How does a small protein grip a surface where greasy side chains, charged groups and exposed backbone lie side by side? Covering a nonpolar patch pays, but stripping water from a polar group costs energy unless a new partner replaces it. That is the problem posed by a stretch of helices and loops on HydF, a bacterial GTPase involved in maturing the H-cluster of [FeFe] hydrogenase.

The target sequence: MPTILGDLINPGDIVVLVVPIDQAAPRGRLILPQVQTIRDLLDNEAMALVVKDGDLKKALAGLAQRPKLVVTDSQAFSRVDAVTPGEIMLTSFSILFARYKGNLEFLVAGALAVDSLKPGDRVLIAEACTHHRVEDDIGTVKIPRWLQQRAGGELCFDWSRGTELPPELGQYNLIVHCGACMINRKEMLHRIMRASVAGVPVVNYGVLIAHVHGILRRALSPFPAVLRLFEQSRTGVNEYGNNLFEGAEKSS

The starting design, a 64-residue minibinder: SITRKSELYFKDGKRILVVKYYDENDNILLTVFIYIWPDESGKRDRYRFITYDADGNVLFDKER

Folding the sequences together gives this model.
Amino acid sequence: MPTILGDLINPGDIVVLVVPIDQAAPRGRLILPQVQTIRDLLDNEAMALVVKDGDLKKALAGLAQRPKLVVTDSQAFSRVDAVTPGEIMLTSFSILFARYKGNLEFLVAGALAVDSLKPGDRVLIAEACTHHRVEDDIGTVKIPRWLQQRAGGELCFDWSRGTELPPELGQYNLIVHCGACMINRKEMLHRIMRASVAGVPVVNYGVLIAHVHGILRRALSPFPAVLRLFEQSRTGVNEYGNNLFEGAEKSS
Amino acid sequence: SITRKSELYFKDGKRILVVKYYDENDNILLTVFIYIWPDESGKRDRYRFITYDADGNVLFDKER
Repeated sequence: MPTILGDLINPGDIVVLVVPIDQAAPRGRLILPQVQTIRDLLDNEAMALVVKDGDLKKALAGLAQRPKLVVTDSQAFSRVDAVTPGEIMLTSFSILFARYKGNLEFLVAGALAVDSLKPGDRVLIAEACTHHRVEDDIGTVKIPRWLQQRAGGELCFDWSRGTELPPELGQYNLIVHCGACMINRKEMLHRIMRASVAGVPVVNYGVLIAHVHGILRRALSPFPAVLRLFEQSRTGVNEYGNNLFEGAEKSS
Repeated sequence: SITRKSELYFKDGKRILVVKYYDENDNILLTVFIYIWPDESGKRDRYRFITYDADGNVLFDKER
């Protein structure tokens, strides 16, 4: 049985979970990935320290024991990275759940395919979860803008909603998939398998966001084999304005 | 339910991701090879997907 992060920790470790909580947050509840991650920590005899991003710096300064890992929401990743010391591993809930429910290696390969998009390429944005409507400009505005900036021109976008992908995937050069909060592990693997058979790269929102903002290397630090997949891409690894990884990669 | 195993290889500037999918009885369903290598400019990657059925026959071979 796969774990969310139990294989990354030892008993007695502290993991800091950075969660966005605002006054629009529903009913004083945490979302399912956060709850499952807390439970996975407790099941592995570890401890969770849950904070908002604005309180992270104070929380880190106040800990007598260095945390093993910081996990944050994808939207806050850059702010969290700025205040998290480099020796502390940092990742996101989206990356943890890409591994837990899906195939992290495949999704990271999909993130690399973003850098190979050309004007006129076709992209499917697949949204399986409707309760993310609070941030629905991500799939309709921000992701298309980021992808077109990297492609150097206009792309053709289709959107799908609900529980099923379109029957014919081969027309797409990339599938961007929303997080799997409405989809169990079996269903997510089935979708990834369908894309593989059609020869179409897949990336989820969390991996894509980390990639386009130049922080994917940092977010993959807990996963050395997957990090090597990312670092072996190109010597002049493309970047949105800057190649943050070019000087750090050594040979294979 | 369906399961998968992945292996990553690095050879001659190529990354080769091999994903094998299995049914609930551990019988192989598909093997997918994903080759990723730089194009002549070095600014973009080329992709090749080769999918094999359970008997090792090529189902798809697609380069992007």

Every structure and binding effect here is computed, and nothing has been measured. Each mutant is built from and compared with the current lead, the best design so far.

## Mutant 1: Loop position 43

What does Lys43Gln do in a binder loop?

Result: It is predicted to be harmless, and the starting design remains the current lead. Neither side chain has a lasting contact with HydF, which probably explains the tie even though the binder shifts.

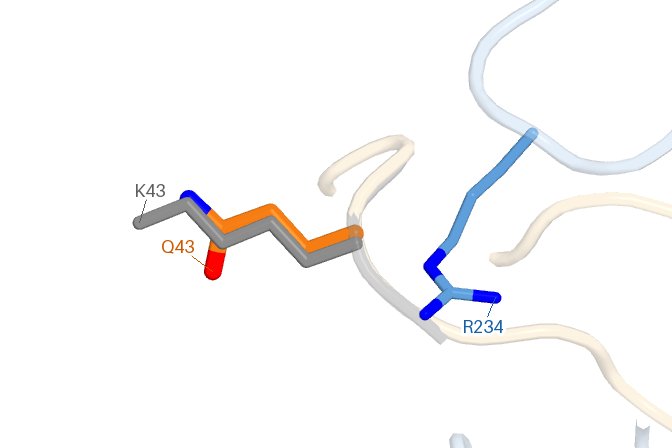
Lys43Gln with target Arg234, showing the old side chain in gray, the new in orange and the target in blue. The close-ups each come from a single predicted structure, whose polar contacts are dashed; the text follows the consensus of the predictions, so the two can differ.

## Mutant 2: Three aromatics

What if Tyr21Leu, Tyr47Val and Phe49Gln replace rings on strands 2 and 4?

Result: The mutant ties in silico and is not kept. Leu21 still touches target Met193 but lacks tyrosine's hydrogen bond to Ser196, while Val47 gives up target Ala109, Leu112 and Ala113. Gln49 trades packing on the target's 199–201 loop for a hydrogen bond to the Ser196 backbone. New packing by binder Ile36 may help compensate.

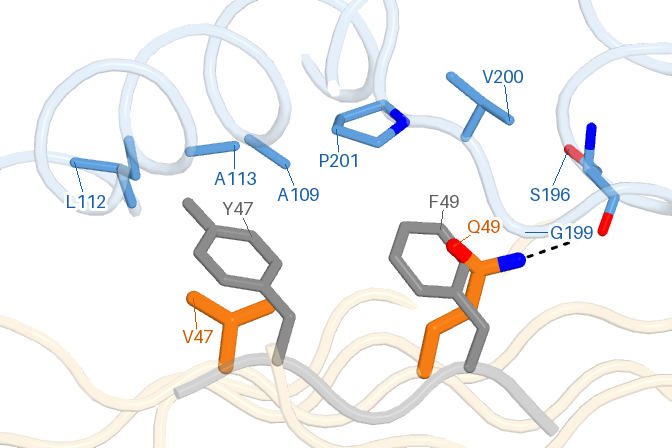
Phe49Gln and Tyr47Val with target Ala109, Leu112, Ala113, Ser196 and Pro201.

## Mutant 3: A charge reversal

Does Arg44Asp, in a binder loop, matter?

Result: Predicted binding is essentially unchanged, so Arg44 stays. Contact with target Ser116 gives way to a salt bridge with Lys118. Such pairs often earn little when water competes for both charges.

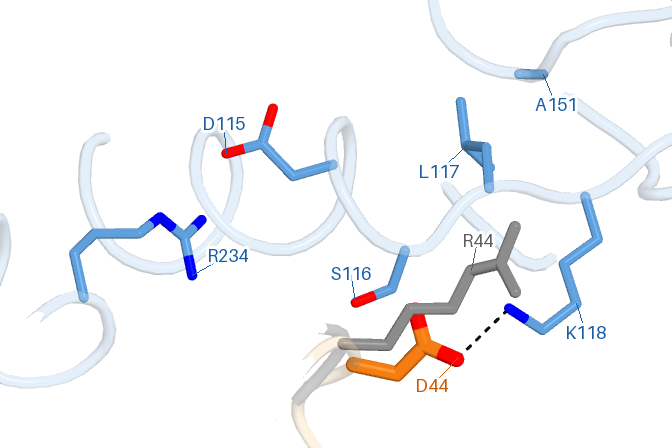
Arg44Asp with target Ser116 and Lys118.

## Mutant 4: Leucine at 15

How does Arg15Leu fare on strand 2?

Result: It underperforms in silico. Binder Arg15 hydrogen-bonds to the backbone of target Leu229 and lies against Leu229, Gln232 and Ser233. Leucine retains only the Gln232 contact and the binder moves, suggesting that a nonpolar side chain suits this helix end poorly.

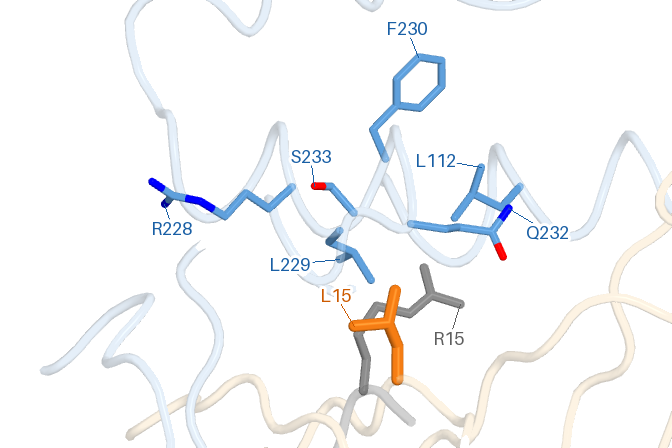
Arg15Leu with target Leu229, Gln232 and Ser233.

## Mutant 5: Glutamate at 44

What about a longer acid in the loop, Arg44Glu?

Result: The model sees neither gain nor loss, and the current lead stands. Where arginine rests on target Ser116, glutamate only grazes Asp115, Ser116 and Lys118. The original contact seems to contribute little.

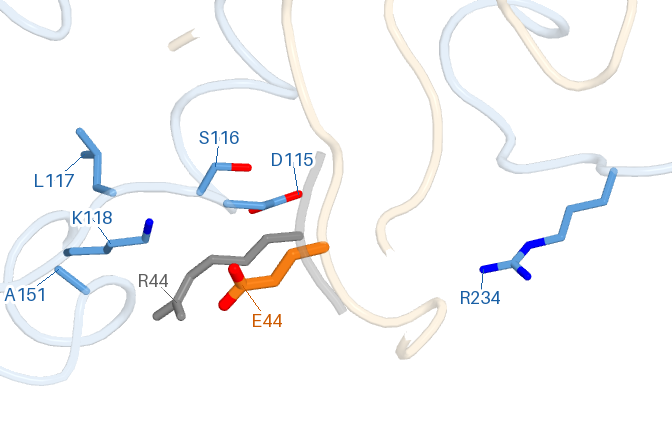
Arg44Glu with target Asp115, Ser116 and Lys118.

## Mutant 6: Strands 2 and 4

What comes of combining Arg15Tyr, Asp45Trp and Thr51Gln?

Result: A large predicted loss. In the current lead, Arg15 bonds to target Leu229, the Asp45 backbone bonds to target Ser116, and Thr51 skims target Ser196 and Val197. The model cannot place the mutant reliably, so contacts cannot identify the culprit.

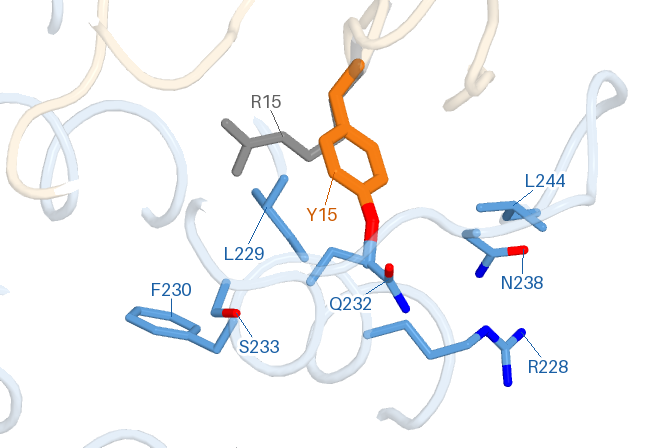
Arg15Tyr with target Leu229, Gln232 and Ser233.

## Mutant 7: Strands 1 and 5

How do Phe10Leu, Lys62Met and Arg64His fare together?

Result: The mutant is far less likely to bind, by the model, and has no trustworthy placement. Binder Phe10 normally covers target Arg228, Leu229 and Gln232, while Lys62 and Arg64 hydrogen-bond to the target backbone at Gly170, Tyr172 and Gly199. Disturbing either patch could be responsible.

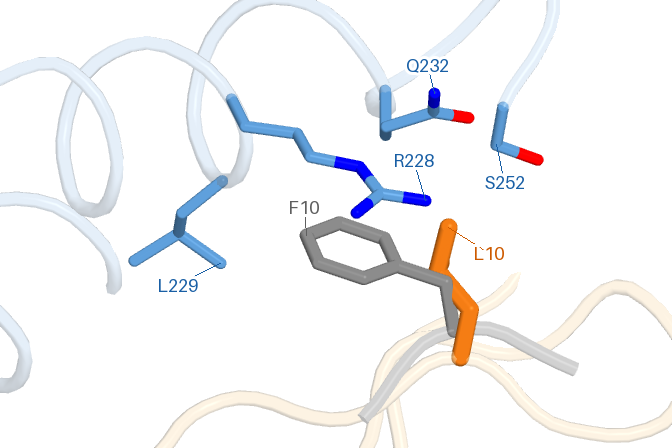
Phe10Leu, laid onto the earlier pose, with target Arg228, Leu229 and Gln232.

## Mutant 8: Positions 8, 17 and 64

What happens with Leu8Glu, Leu17Tyr and Arg64Ile?

Result: The trio is predicted to be very harmful, leaving the binding arrangement uncertain. It puts charge where binder Leu8 meets target Leu229, adds bulk where Leu17 meets target Glu105 and Phe106, and removes the hydrogen bonds of binder Arg64. These effects cannot be separated.

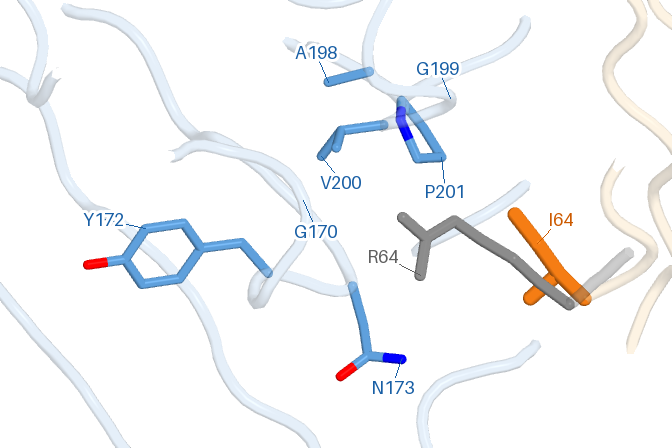
Arg64Ile, overlaid on the earlier pose, with target Tyr172, Asn173 and Gly199.

## Mutant 9: Aspartate at 49

What does Phe49Asp do on strand 4?

Result: It underperforms badly in silico. The ring covers target Gly199, Val200 and Pro201, whereas aspartate only brushes Gly199 and the binder shifts. Since glutamine is tolerated in mutant 2, charge beside this nonpolar loop is a likelier problem than the missing ring alone.

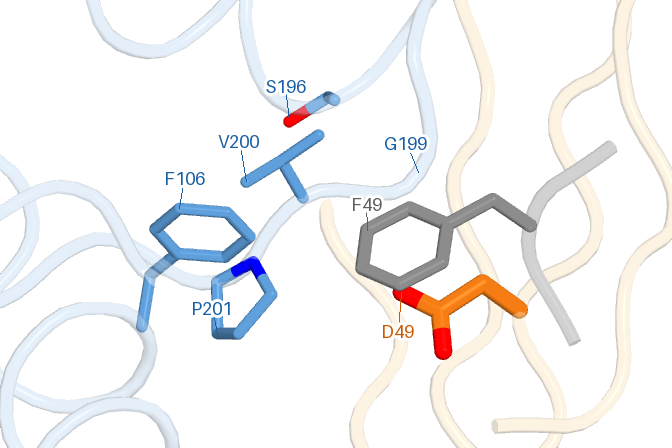
Phe49Asp with target Phe106, Gly199, Val200 and Pro201.

## Mutant 10: Lysine at 17

How does strand 2 take Leu17Lys?

Result: The predicted loss is large, and no dependable complex emerges. Leucine sits against target Glu105 and Phe106. Lysine might pair with the glutamate, but burying its charge near the ring plausibly costs more.

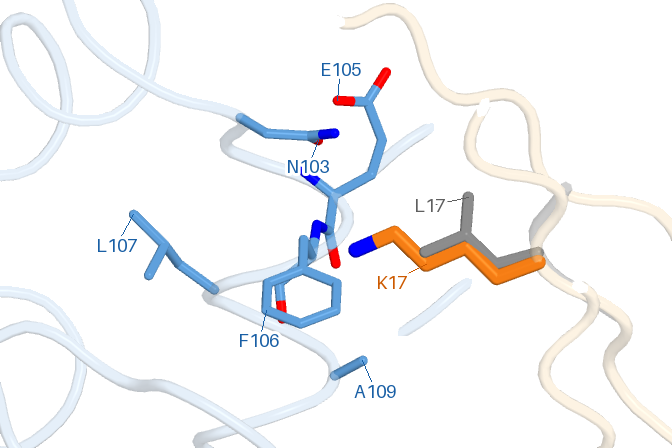
Leu17Lys, placed on the earlier pose, with target Glu105 and Phe106.

## Mutant 11: Isoleucine at 44

Does a nonpolar loop edit, Arg44Ile, change anything?

Result: It draws level in silico and is set aside. Isoleucine touches target Ser116 as arginine does, so this position appears indifferent to charge.

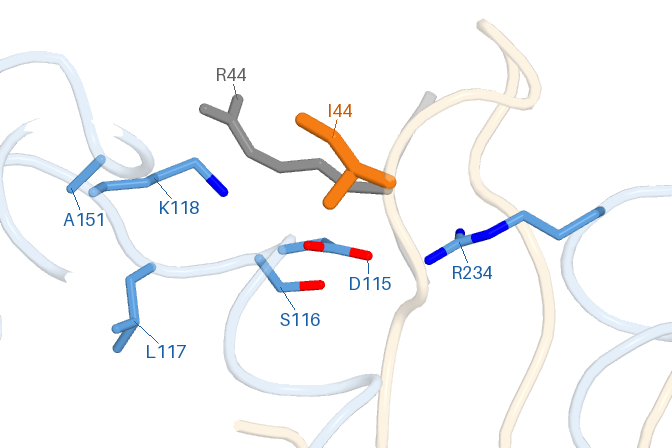
Arg44Ile with target Asp115, Ser116 and Lys118.

## Mutant 12: Positions 6, 15 and 44

What do Ser6Ala, Arg15His and Arg44Lys add up to?

Result: By the model, binding becomes much less likely. Ala6 loses the hydrogen bond to target Asn103, His15 bonds to target Gln232 instead of the Leu229 backbone, and Lys44 still touches target Ser116. Binder Phe10 also leaves target Arg228 and Leu229. The first two edits are the likelier causes, though neither is isolated.

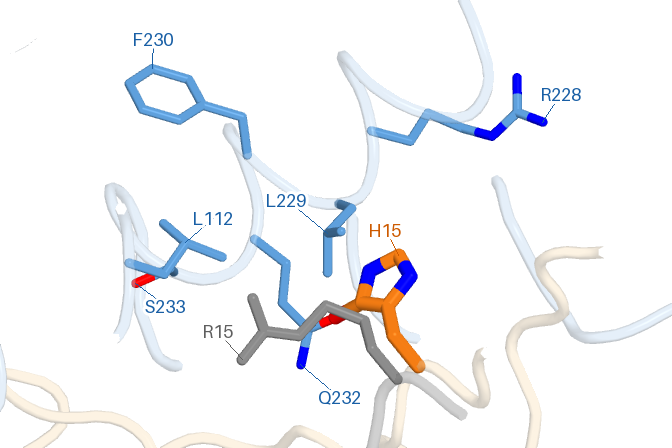
Arg15His with target Arg228, Leu229 and Gln232.

## Mutant 13: Leucine at 45

What is the effect of Asp45Leu on strand 4?

Result: It outperforms the starting design in silico and becomes the current lead. Aspartate offers only a backbone hydrogen bond to target Ser116. Leucine settles against target Leu112 and Asp115 and bonds to the latter, backbone to backbone. Adding nonpolar contact while removing a negative charge near another probably helps, although the binder also repositions.

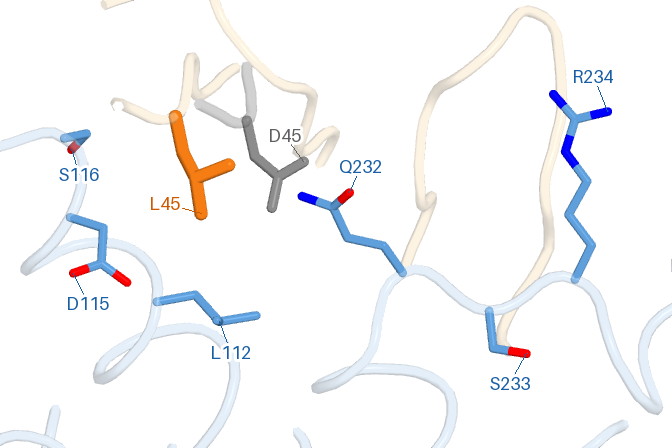
Asp45Leu with target Leu112, Asp115 and Ser116.

## Mutant 14: Alanine at 60

What if Phe60Ala shortens a side chain on strand 5?

Result: The edit is predicted to be helpful and is carried forward. In the Leu45 design the ring lies on target Ala198 and Gly199; alanine meets Val197 instead. The binder shifts, and its Ile2 and Arg4 gain hydrogen bonds to target Arg185 and Arg99, respectively. Less bulk may permit better seating, but local contacts alone do not explain the gain.

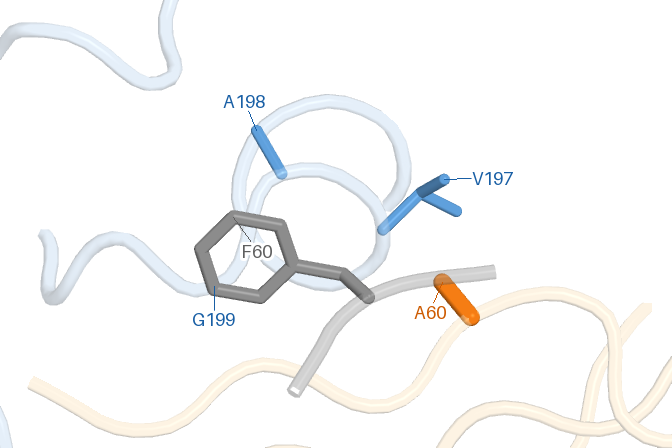
Phe60Ala with target Val197, Ala198 and Gly199.

## Mutant 15: Positions 4, 49 and 64

How does the combination of Arg4Val, Phe49Met and Arg64Gln compare?

Result: It brings a predicted gain, and all three edits join the current lead. Val4 gives up hydrogen bonds to the target backbone at Arg99 and Gly102, keeps touching Asn103 and adds Leu189. Met49 preserves most of the ring's contacts, including target Phe106 and Val200. Where Arg64 now only grazes the target, Gln64 hydrogen-bonds to its Ser116 and Asn173. Those bonds may contribute, but the credit belongs to the set.

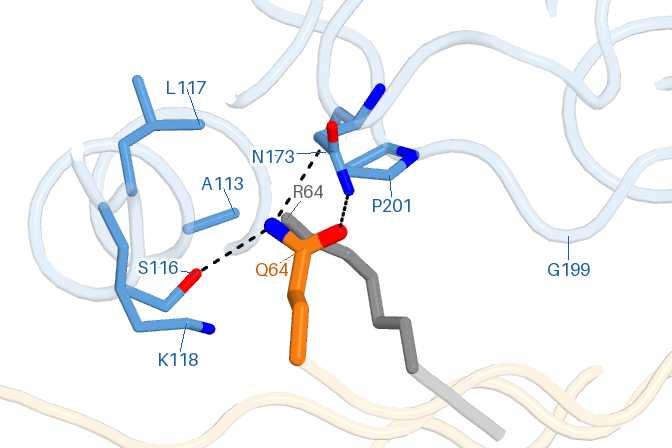
Arg64Gln with target Ser116, Asn173, Gly199 and Pro201.

## Mutant 16: Strands 1 and 2

What follows from Glu7Asp, Lys11Tyr and Arg15Ser?

Result: The set is predicted to be harmless but is not adopted. Binder positions 7 and 11 make little or no contact before or after. Ser15 replaces arginine's bonds to the target backbone at Leu229 and Phe230 with bonds to Gln232 and Ser233. These, along with new packing by binder Phe10, may make up the difference.

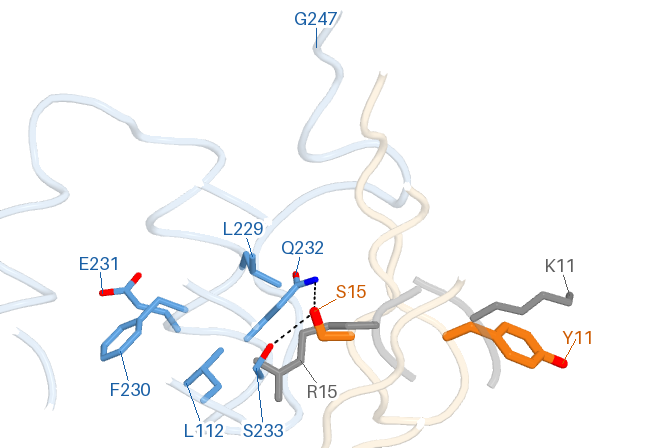
Arg15Ser and Lys11Tyr with target Leu229, Phe230, Gln232 and Ser233.

## What HydF asks of a binder

Mutant 15 ranks best overall. Carrying Arg4Val, Asp45Leu, Phe49Met, Phe60Ala and Arg64Gln, it far outperforms the starting design in silico.

Its sequence: SITVKSELYFKDGKRILVVKYYDENDNILLTVFIYIWPDESGKRLRYRMITYDADGNVLADKEQ

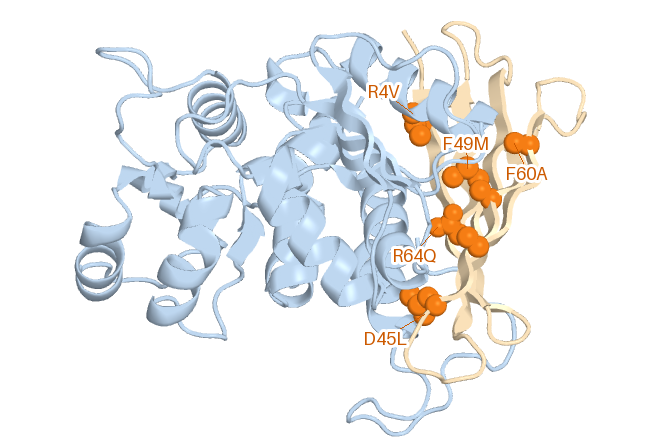
The whole final complex, with the target pale blue, the binder pale orange and side chains that differ from the start as orange spheres.

The predictions favor a largely nonpolar sheet face. Binder Leu45, Ile34 and Ile36 cover the target helix bearing Phe106, Ala109 and Leu112, with binder Leu17 alongside. Position 49 suits an uncharged side chain such as methionine against target Phe106 and Val200, and position 60 does better with alanine than phenylalanine.

Around that face, the favored designs supply hydrogen bonds from binder to target: Ser6 to Asn103, Arg15 to the Leu229 and Phe230 backbone, Lys62 to the Gly170 and Tyr172 backbone, and Gln64 to Ser116 and Asn173. Serine can stand in at binder position 15 in at least one combination, and loop positions 43 and 44 are permissive.

The clearest things to avoid, by the model, are aspartate at binder position 49, lysine at 17 and, less severely, leucine at 15. Broadly, the predictions favor keeping charge off the nonpolar patches and leaving polar partners at their rim.